A binder for this site on barstar has to satisfy two kinds of chemistry at once: strand backbone that needs hydrogen-bond partners, and aromatic and aliphatic side chains that lie beside acidic ones. The target is an actinomycete form of the barnase inhibitor, and the binder is an antibody Fv. All structures and binding effects described here are computed, and only experiments could confirm them.

Target sequence: MIDLQVRTELGDTVARGDRGFDWTQEFIDLDRSVYPLLSGVCAYLDTVFNQRQVPMLLEELDRLPEGRVLSEASRGEIRRLCSMVSERSHCYLWFVGD

Starting design: VH: QVQLVQSGAEVKKPGSSVKVSCKASGGSVRNYAFSWVRQAPGQGLEWMGWILPIRGKTNYAQKFQGRVIITADESSNTAYMELNSLKSEDTAVYYCAKIERVVVLAGGEIITGELAIWGQGTMVTVSS VL: DIVLTQTPLSLPVSLGDQASISCRSSQSVLLSAGGNYLHWYLQKPGQSPKLLIYKASKLESGVPDRFSGSGSGTDFTLKISRVEAEDLGVYFCSQGLTGSSITFGAGTKLELK

Folding the sequences together gives this model.
């Protein structure tokens, strides 16, 4: 299970995703040359993206095969939290592992 | 709960090598990051290196570069630290520890968190 | 590498005393996306070190609340409000920020007068 959070530079959580998502085999198998940001996410680590990476992350998300890897609900949550990071300086998108 | 059980004490001659094992239970070694830390008698803690098996990454303290090899074996669920060209100054207790809350930043930088779970230690004595 | 300097190196106390241990870092350990990556461990004689406090001020599960940590950037303090016999041993601060290297302070021995 991977949880989504927006955190400040001091580590305070200012937003959360509703449910998180599973680190499925389809996600694990993402090609690193095609998905350099998403493929770095895993359930056993925390992965942090800054405001400048949000456009690339959203572009990778849009390239994912329809109906595979991530549910539409999960994609929607990632987009919503990415918007928050884009609009606020000194905020970061966290993919929080277990 | 994760537990780390290390191999038994060893007595070694100068110039030889030692390989200390750290068997994990309560989860897969592939999914954890491990640090190796040693402590000479009456001295403080000295970091040797860490391994992050899921990313295929190791990092060694400069003092041990070229002498230490840290590995993880998924089939035996065991992490290993091998120290070569032993000297009497290498006499110490060797600990493995699980690193908590590893963070990967933009650009691939890895920040290691706290050492929450420690093995029991392995005494290695280097004497002629 | 980041050098961690602990003071004092030896701290004689009576049971029930307050105790305060300092850790100073040669460079900031504040990670802008995650806080201060400075941790405290206690090692009792003949035992492995045990985590007490992580990220400067967060108590590890099972650690009594007489322990507290404070500080930011380069200057950090561990405090014990009332020392008990089980608190005796060597305290180490540690960080893992710069160069992905882990470093430790030299240790502070908390011992009875």
């Amino acid at each position: 299970m991977i949880d989504l959070q927006v955190r400040t530079e001091l580590g305070d959580t200012v937003a959360r995703g509703d449910r998180g998502f599973d680190w499925t085999q389809e996600f694990i198998d993402l090609d690193r040359s095609v998905y350099p940001l998403l493929s770095g996410v895993c359930a056993y680590l925390d992965t942090v993206f800054n405001q400048r990476q949000v456009p690339m992350l959203l572009e990778e998300l849009d390239r994912l095969p329809e109906g595979r890897v991530l549910s539409e609900a999960s994609r929607g949550e990632i987009r919503r939290l990415c918007s928050m990071v884009s609009e606020r300086s000194h905020c970061y998108l966290w993919f929080v592992g277990d | 709960q994760v537990q780390l059980v290390q191999s038994g004490a060893e007595v070694k001659k100068p110039g030889s090598s030692v390989k200390v094992s750290c068997k994990a239970s309560g989860g897969s070694v592939r999914n954890y990051a491990f640090s190796w830390v040693r402590q000479a008698p009456g001295q403080g803690l000295e970091w040797m290196g860490w391994i992050l098996p899921i990313r295929g990454k190791t990092n060694y303290a400069q003092k041990f570069q070229g002498r230490v090899i840290i590995t993880a074996d998924e089939s035996s669920n065991t992490a290993y630290m091998e120290l070569n060209s032993l000297k009497s100054e290498d006499t110490a207790v060797y600990y493995c520890a699980k690193i908590e809350r590893v963070v990967v930043l933009a650009g691939g930088e890895i920040i290691t968190g706290e050492l929450a779970i420690w093995g029991q230690g392995t005494m290695v004595t280097v004497s002629s | 590498d980041i050098v961690l300097t602990q003071t004092p190196l030896s701290l004689p106390v009576s049971l029930g005393d307050q105790a305060s241990i300092s850790c100073r870092s040669s460079q900031s350990v504040l990670l802008s996306a995650g806080g201060n990556y400075l941790h405290w461990y206690l090692q009792k004689p003949g035992q492995s070190p045990k985590l007490l406090i992580y990220k400067a001020s967060k108590l590890e599960s099972g650690v009594p609340d007489r322990f507290s940590g404070s500080g930011s950037g380069t200057d950090f303090t561990l405090k014990i409000s009332r020392v008990e016999a089980e608190d005796l041993g060597v305290y180490f601060c540690s960080q893992g920020l710069t160069g992905s290297s882990i470093t430790f302070g030299a240790g502070t021995k908390l011992e009875l007068k």

Residues are numbered sequentially along each chain, not by an antibody scheme. In the starting model, CDR-H3 pairs with the backbone of target Asp46 and Val48, CDR-H2 covers target Leu45, and CDR-L1 meets target Glu9, Leu10 and Tyr92. Each candidate is made from the best design so far, called the template, and compared with it.

## Heavy-chain V103T

V103T, in CDR-H3, is predicted to strengthen binding and enters the template. Threonine rests against target Asp46 and Trp94 just as valine does, but its hydroxyl may better suit a spot beside a carboxylate. Heavy-chain Arg101 also gains a salt bridge to target Asp46, and light-chain Lys55 no longer sits near the like charge of target Arg7, so part of the benefit may be indirect.

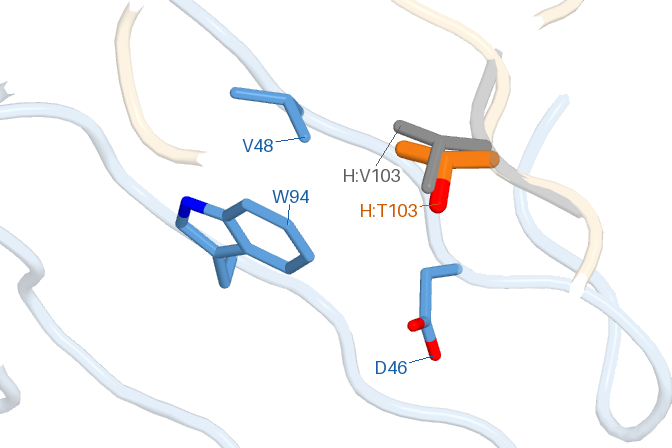
Heavy-chain V103T beside target Asp46, Val48 and Trp94, with the old side chain gray, the new one orange and target residues blue. Throughout, dashed lines are the polar contacts of just the one model drawn; the text goes by what most predictions agree on, which may be fewer bonds.

## Heavy-chain R55N

The calculation strongly disfavors R55N in CDR-H2. The template's arginine lies across target Leu45 and hydrogen-bonds to the backbone of target Gly40. Asparagine is probably too short to do both, although this candidate yields no reliable model in which to check.

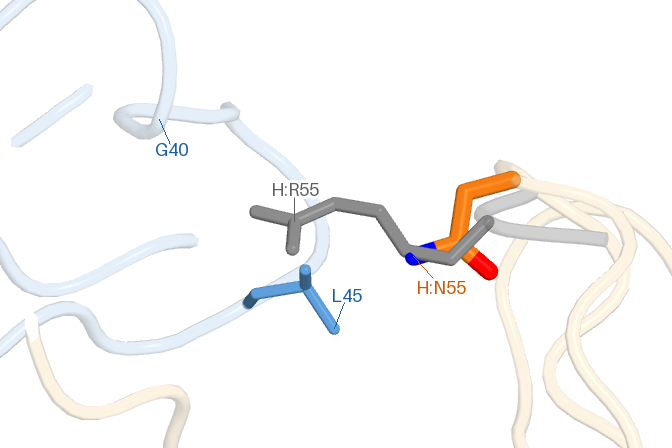
Heavy-chain R55N with target Gly40 and Leu45.

## Heavy-chain R101Y

R101Y, in CDR-H3, is predicted to be severely damaging. Arginine here forms a salt bridge with target Asp46 and a hydrogen bond to the backbone of target Asp98. A neutral, rigid ring may fit this acidic neighborhood poorly, but its placement is too uncertain to separate lost charge from added bulk.

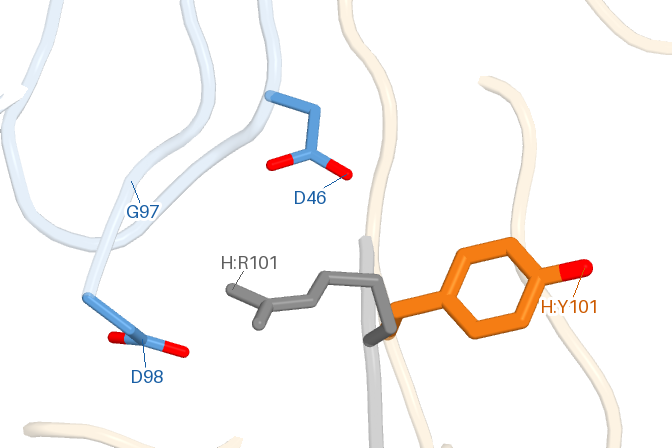
Heavy-chain R101Y with target Asp46, Gly97 and Asp98.

## Light-chain L30N

L30N, in CDR-L1, is predicted to be tolerated without benefit, so the template keeps leucine. That leucine has no consistent target contact in this template, and asparagine only grazes target Glu9 and Leu10. Little appears to be lost or gained at the position.

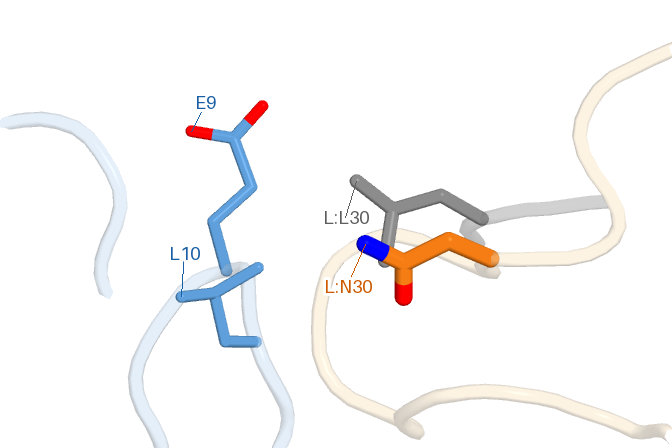
Light-chain L30N with target Glu9 and Leu10.

## Light-chain G34V

G34V, also in CDR-L1, is predicted to stabilize the complex and is carried forward. Glycine scarcely reaches target Gly11 and Trp94, whereas valine packs against the Trp94 ring, a contact that light-chain Ala33 gives up. The branched side chain plausibly covers the indole better, enough to outweigh the return of light-chain Lys55 to the vicinity of target Arg7.

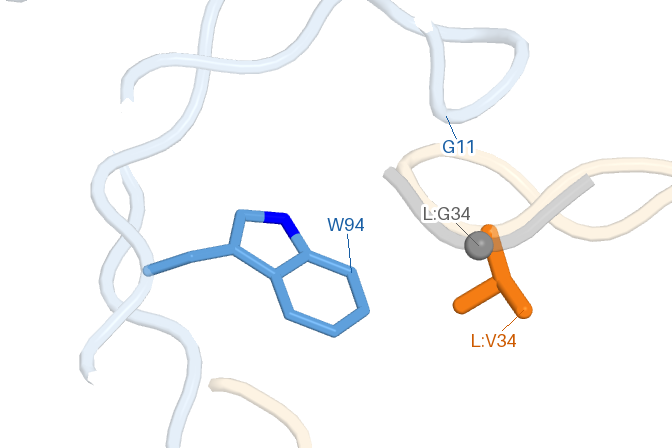
Light-chain G34V with target Gly11 and Trp94.

## Heavy-chain T112P/light-chain L59R

The T112P/L59R candidate is expected to be a stronger binder and becomes the template. Neither position, in CDR-H3 and CDR-L2 respectively, holds a target contact before or after. Proline might stiffen the long loop and arginine might complement the target's net negative charge, but neither substitution can be credited alone. Heavy-chain Arg101 loses its salt bridge to target Asp46 here, which suggests that this bridge alone does not account for the R101Y result.

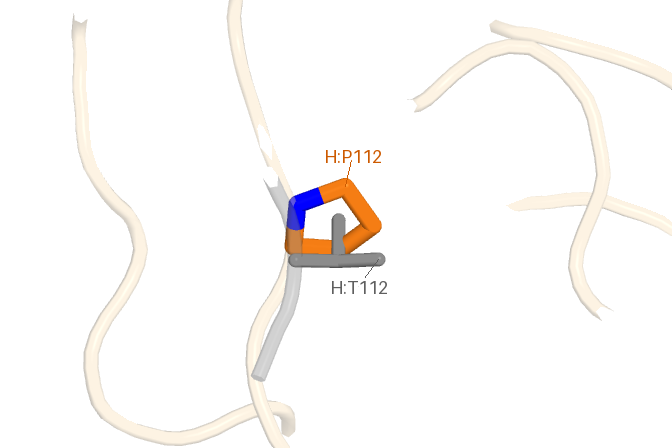
Heavy-chain T112P, with no target residue near enough to draw.

## Heavy-chain E114P

E114P leaves predicted binding about the same and is not adopted. Neither glutamate nor proline engages the target from this CDR-H3 position. Heavy-chain Arg101 regains its salt bridge to target Asp46 and bonds to the backbone of target Gly97 and Asp98, yet no net advantage follows.

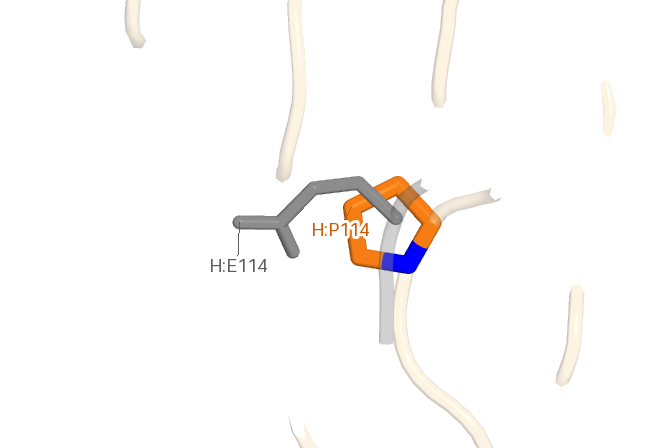
Heavy-chain E114P, with no target residue within drawing range.

## Heavy-chain V104H

V104H, in CDR-H3, is predicted to weaken binding. The backbone hydrogen bonds to target Asp46 and Val48 survive, and nearby packing even increases, including heavy-chain Leu105 against target Val48. However, light-chain Ser32 loses a hydrogen bond to target Tyr92. Valine's preference for extended backbone may suit this strand pairing better, though the contacts alone do not settle the cause.

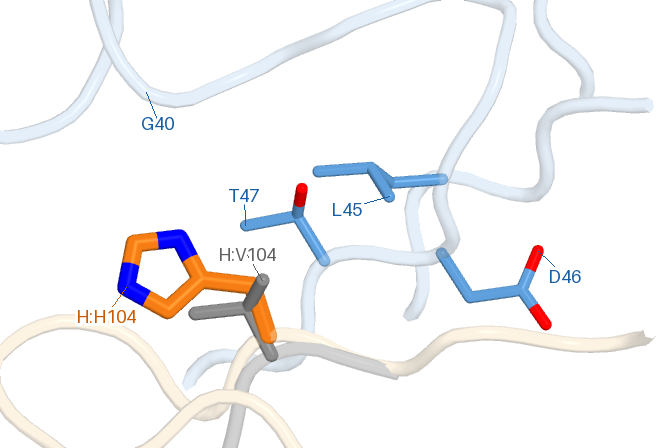
Heavy-chain V104H with target Gly40, Leu45, Asp46 and Thr47.

## Heavy-chain I99V

The calculation favors I99V, and it joins the template. The substitution trims one carbon from the base of CDR-H3, where neither residue makes lasting contact with the target. The contacts do not explain the gain; an effect on how the loop is seated is one possibility.

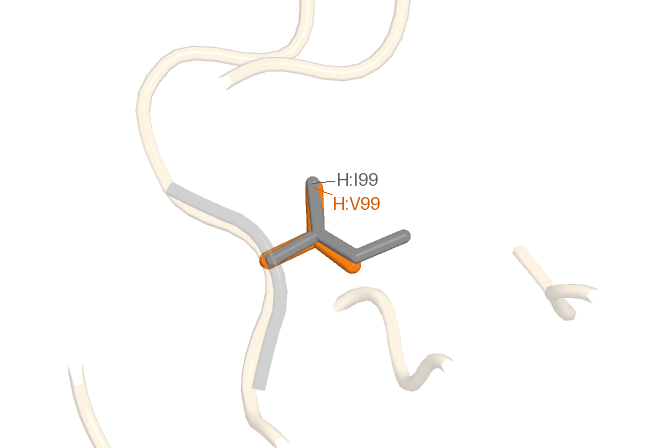
Heavy-chain I99V, with no target residue close enough to show.

## Light-chain S32H

With S32H in CDR-L1, the candidate is expected to be a weaker binder. Serine both touches target Glu9 and hydrogen-bonds to it, while histidine keeps only the packing. The small hydroxyl apparently achieves a bonding geometry that the larger ring cannot.

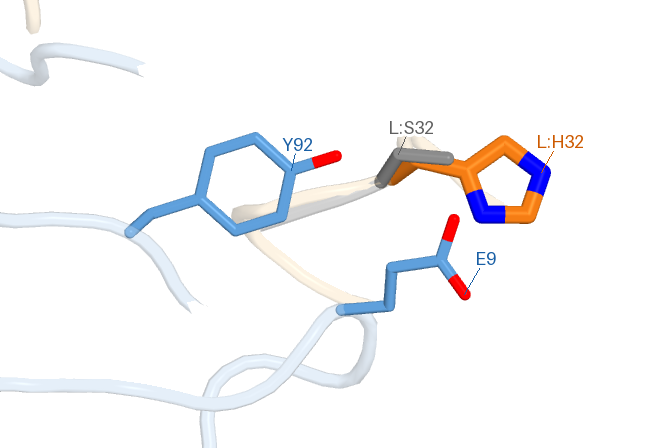
Light-chain S32H with target Glu9 and Tyr92.

## Heavy-chain T103V

T103V, which restores the starting residue, is predicted to destabilize the complex greatly. Both side chains sit against target Asp46 and Trp94, and the only contact lost is between heavy-chain Ile54 and target Trp23. Because the two residues are so alike in shape, the result again suggests a role for the hydroxyl, although the contacts hardly account for the size of the drop.

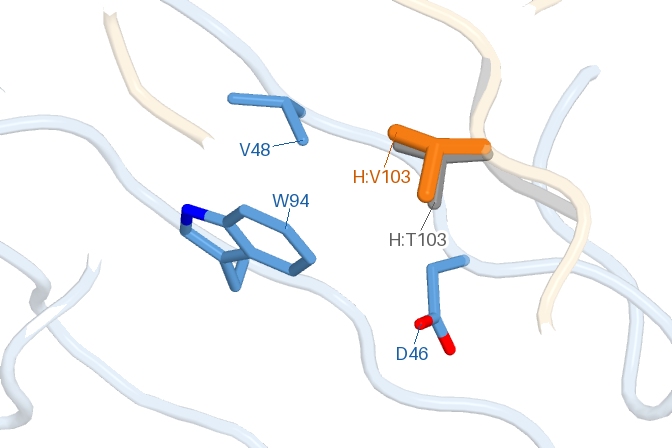
Heavy-chain T103V with target Asp46, Val48 and Trp94.

## Heavy-chain N31M

N31M, in CDR-H1, is disfavored by the calculation. Asparagine lies against target Tyr44 and hydrogen-bonds to it. Methionine keeps the packing and reaches target Trp23 too, but the hydrogen bond goes, as does the contact of heavy-chain Ile54 with target Tyr44. The extra nonpolar surface seems not to repay those losses.

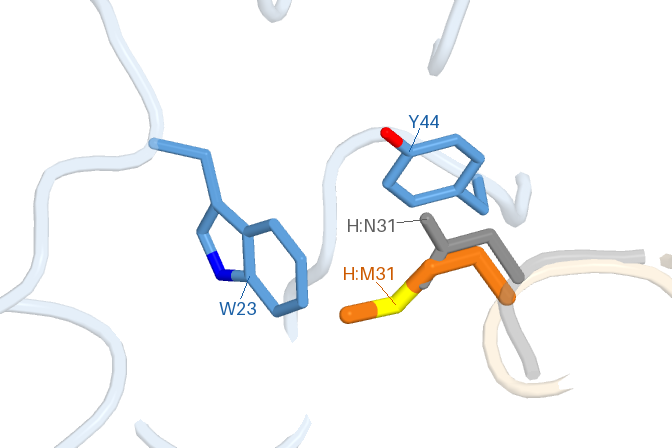
Heavy-chain N31M with target Trp23 and Tyr44.

## Heavy-chain L52V/L105W

L52V/L105W is predicted to weaken binding sharply. In CDR-H2, valine still meets target Leu45. In CDR-H3, tryptophan presses on target Val48 and Tyr92, where leucine only brushes Val48, while light-chain Leu30 loses target Leu10. The large ring may displace CDR-L1, or the shorter valine may cover its partner less well; this candidate cannot distinguish the two.

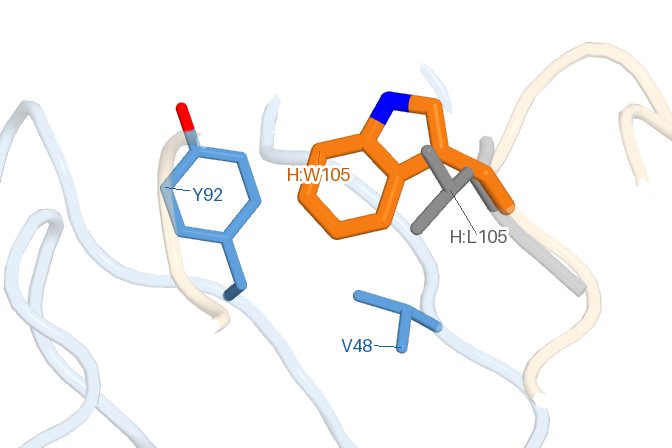
Heavy-chain L105W with target Val48 and Tyr92.

## Heavy-chain R55N on the current template

R55N is again predicted to be highly damaging. This time the asparagine can be placed: it only skims target Leu45 and lacks arginine's hydrogen bond to the target Gly40 backbone. This supports the inference that the position needs both length and a hydrogen-bond donor at the tip.

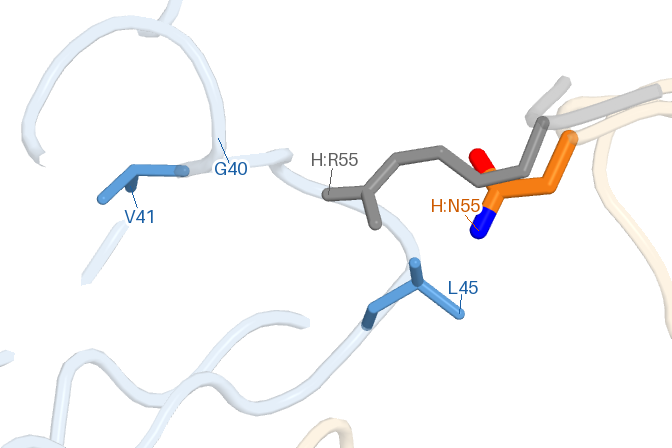
Heavy-chain R55N with target Gly40, Val41 and Leu45.

## Light-chain L30P

The L30P candidate is expected to be a much weaker binder. In this template leucine packs against target Leu10. Proline loses that contact, and light-chain Ser32 loses both its packing and its hydrogen bond with target Glu9. Since asparagine is tolerated here on an earlier template, distortion of CDR-L1 by proline is a likelier cause than the missing leucine alone.

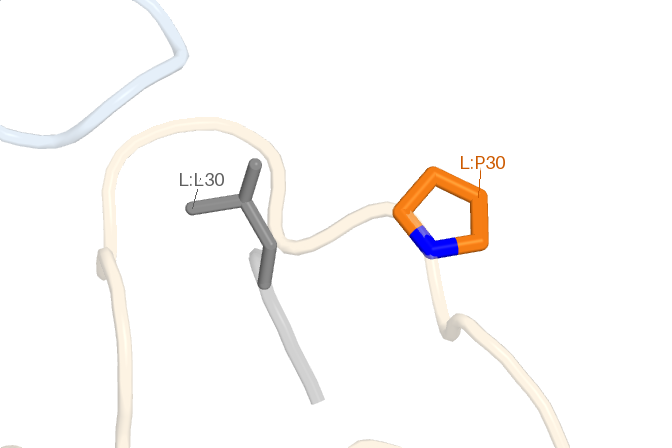
Light-chain L30P, with the old binder laid onto the new pose and no target residue near enough to draw.

## Heavy-chain T103K

T103K is heavily disfavored by the calculation. Lysine still contacts target Asp46 and Trp94 but forms no salt bridge with the aspartate, and light-chain Ser32 stops packing against target Glu9. Taken with the valine results, this suggests that the position needs compactness as well as polarity.

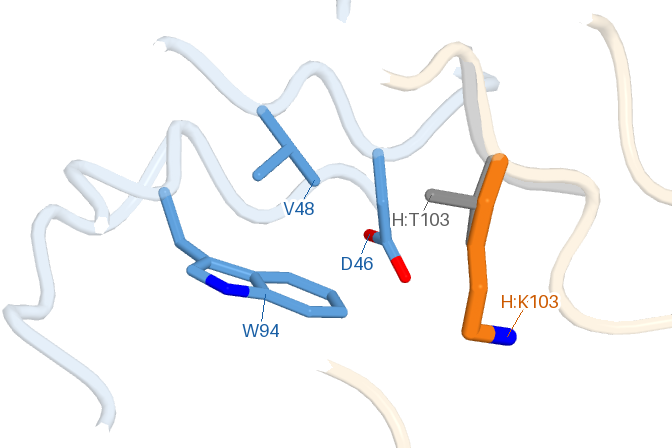
Heavy-chain T103K with target Asp46, Val48 and Trp94.

## The resulting design

The best design is the template established by I99V. It carries heavy-chain I99V/V103T/T112P and light-chain G34V/L59R, has a confidently modelled interface, and is predicted to bind far better than the starting design.

Final design: VH: QVQLVQSGAEVKKPGSSVKVSCKASGGSVRNYAFSWVRQAPGQGLEWMGWILPIRGKTNYAQKFQGRVIITADESSNTAYMELNSLKSEDTAVYYCAKVERVTVLAGGEIIPGELAIWGQGTMVTVSS VL: DIVLTQTPLSLPVSLGDQASISCRSSQSVLLSAVGNYLHWYLQKPGQSPKLLIYKASKRESGVPDRFSGSGSGTDFTLKISRVEAEDLGVYFCSQGLTGSSITFGAGTKLELK

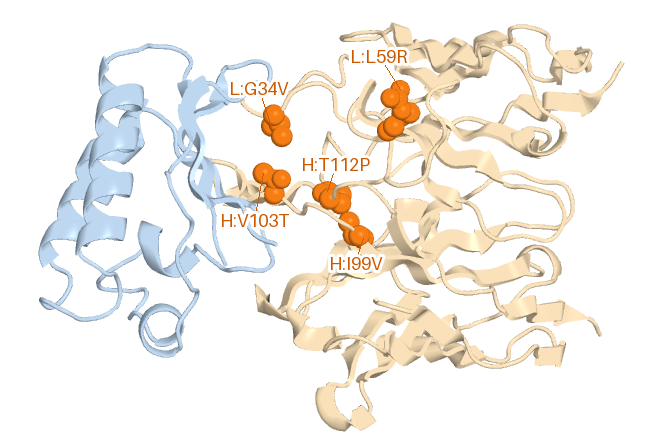
The whole final complex, with the target pale blue, the binder pale orange and side chains that differ from the start as orange spheres.

## What this target wants

The predictions favor a CDR-H3 that pairs with the target's strand, with heavy-chain Val102, Val104 and Ala106 bonding backbone to backbone along target Asp46 and Val48. Within that stretch they prefer small, polar threonine at heavy-chain 103, against target Asp46 and Trp94, and valine over histidine at heavy-chain 104.

Around this core, they favor side chains that pack and hydrogen-bond together: heavy-chain Arg55 across target Leu45 to Gly40, heavy-chain Asn31 on target Tyr44, and light-chain Ser32 on target Glu9. Nonpolar cover comes from light-chain Val34 on target Trp94, heavy-chain Leu52 on target Leu45, and heavy-chain Ile54 on target Trp23 and Tyr44. Positions without steady target contact also matter, as heavy-chain Val99 shows.

The predictions argue against shortening heavy-chain Arg55 to asparagine, placing tyrosine at heavy-chain 101, using valine or lysine at heavy-chain 103, or putting proline at light-chain 30. They also discourage trading a hydrogen bond for bulk: at this site, a larger side chain that touches more of the target is often predicted to bind less well.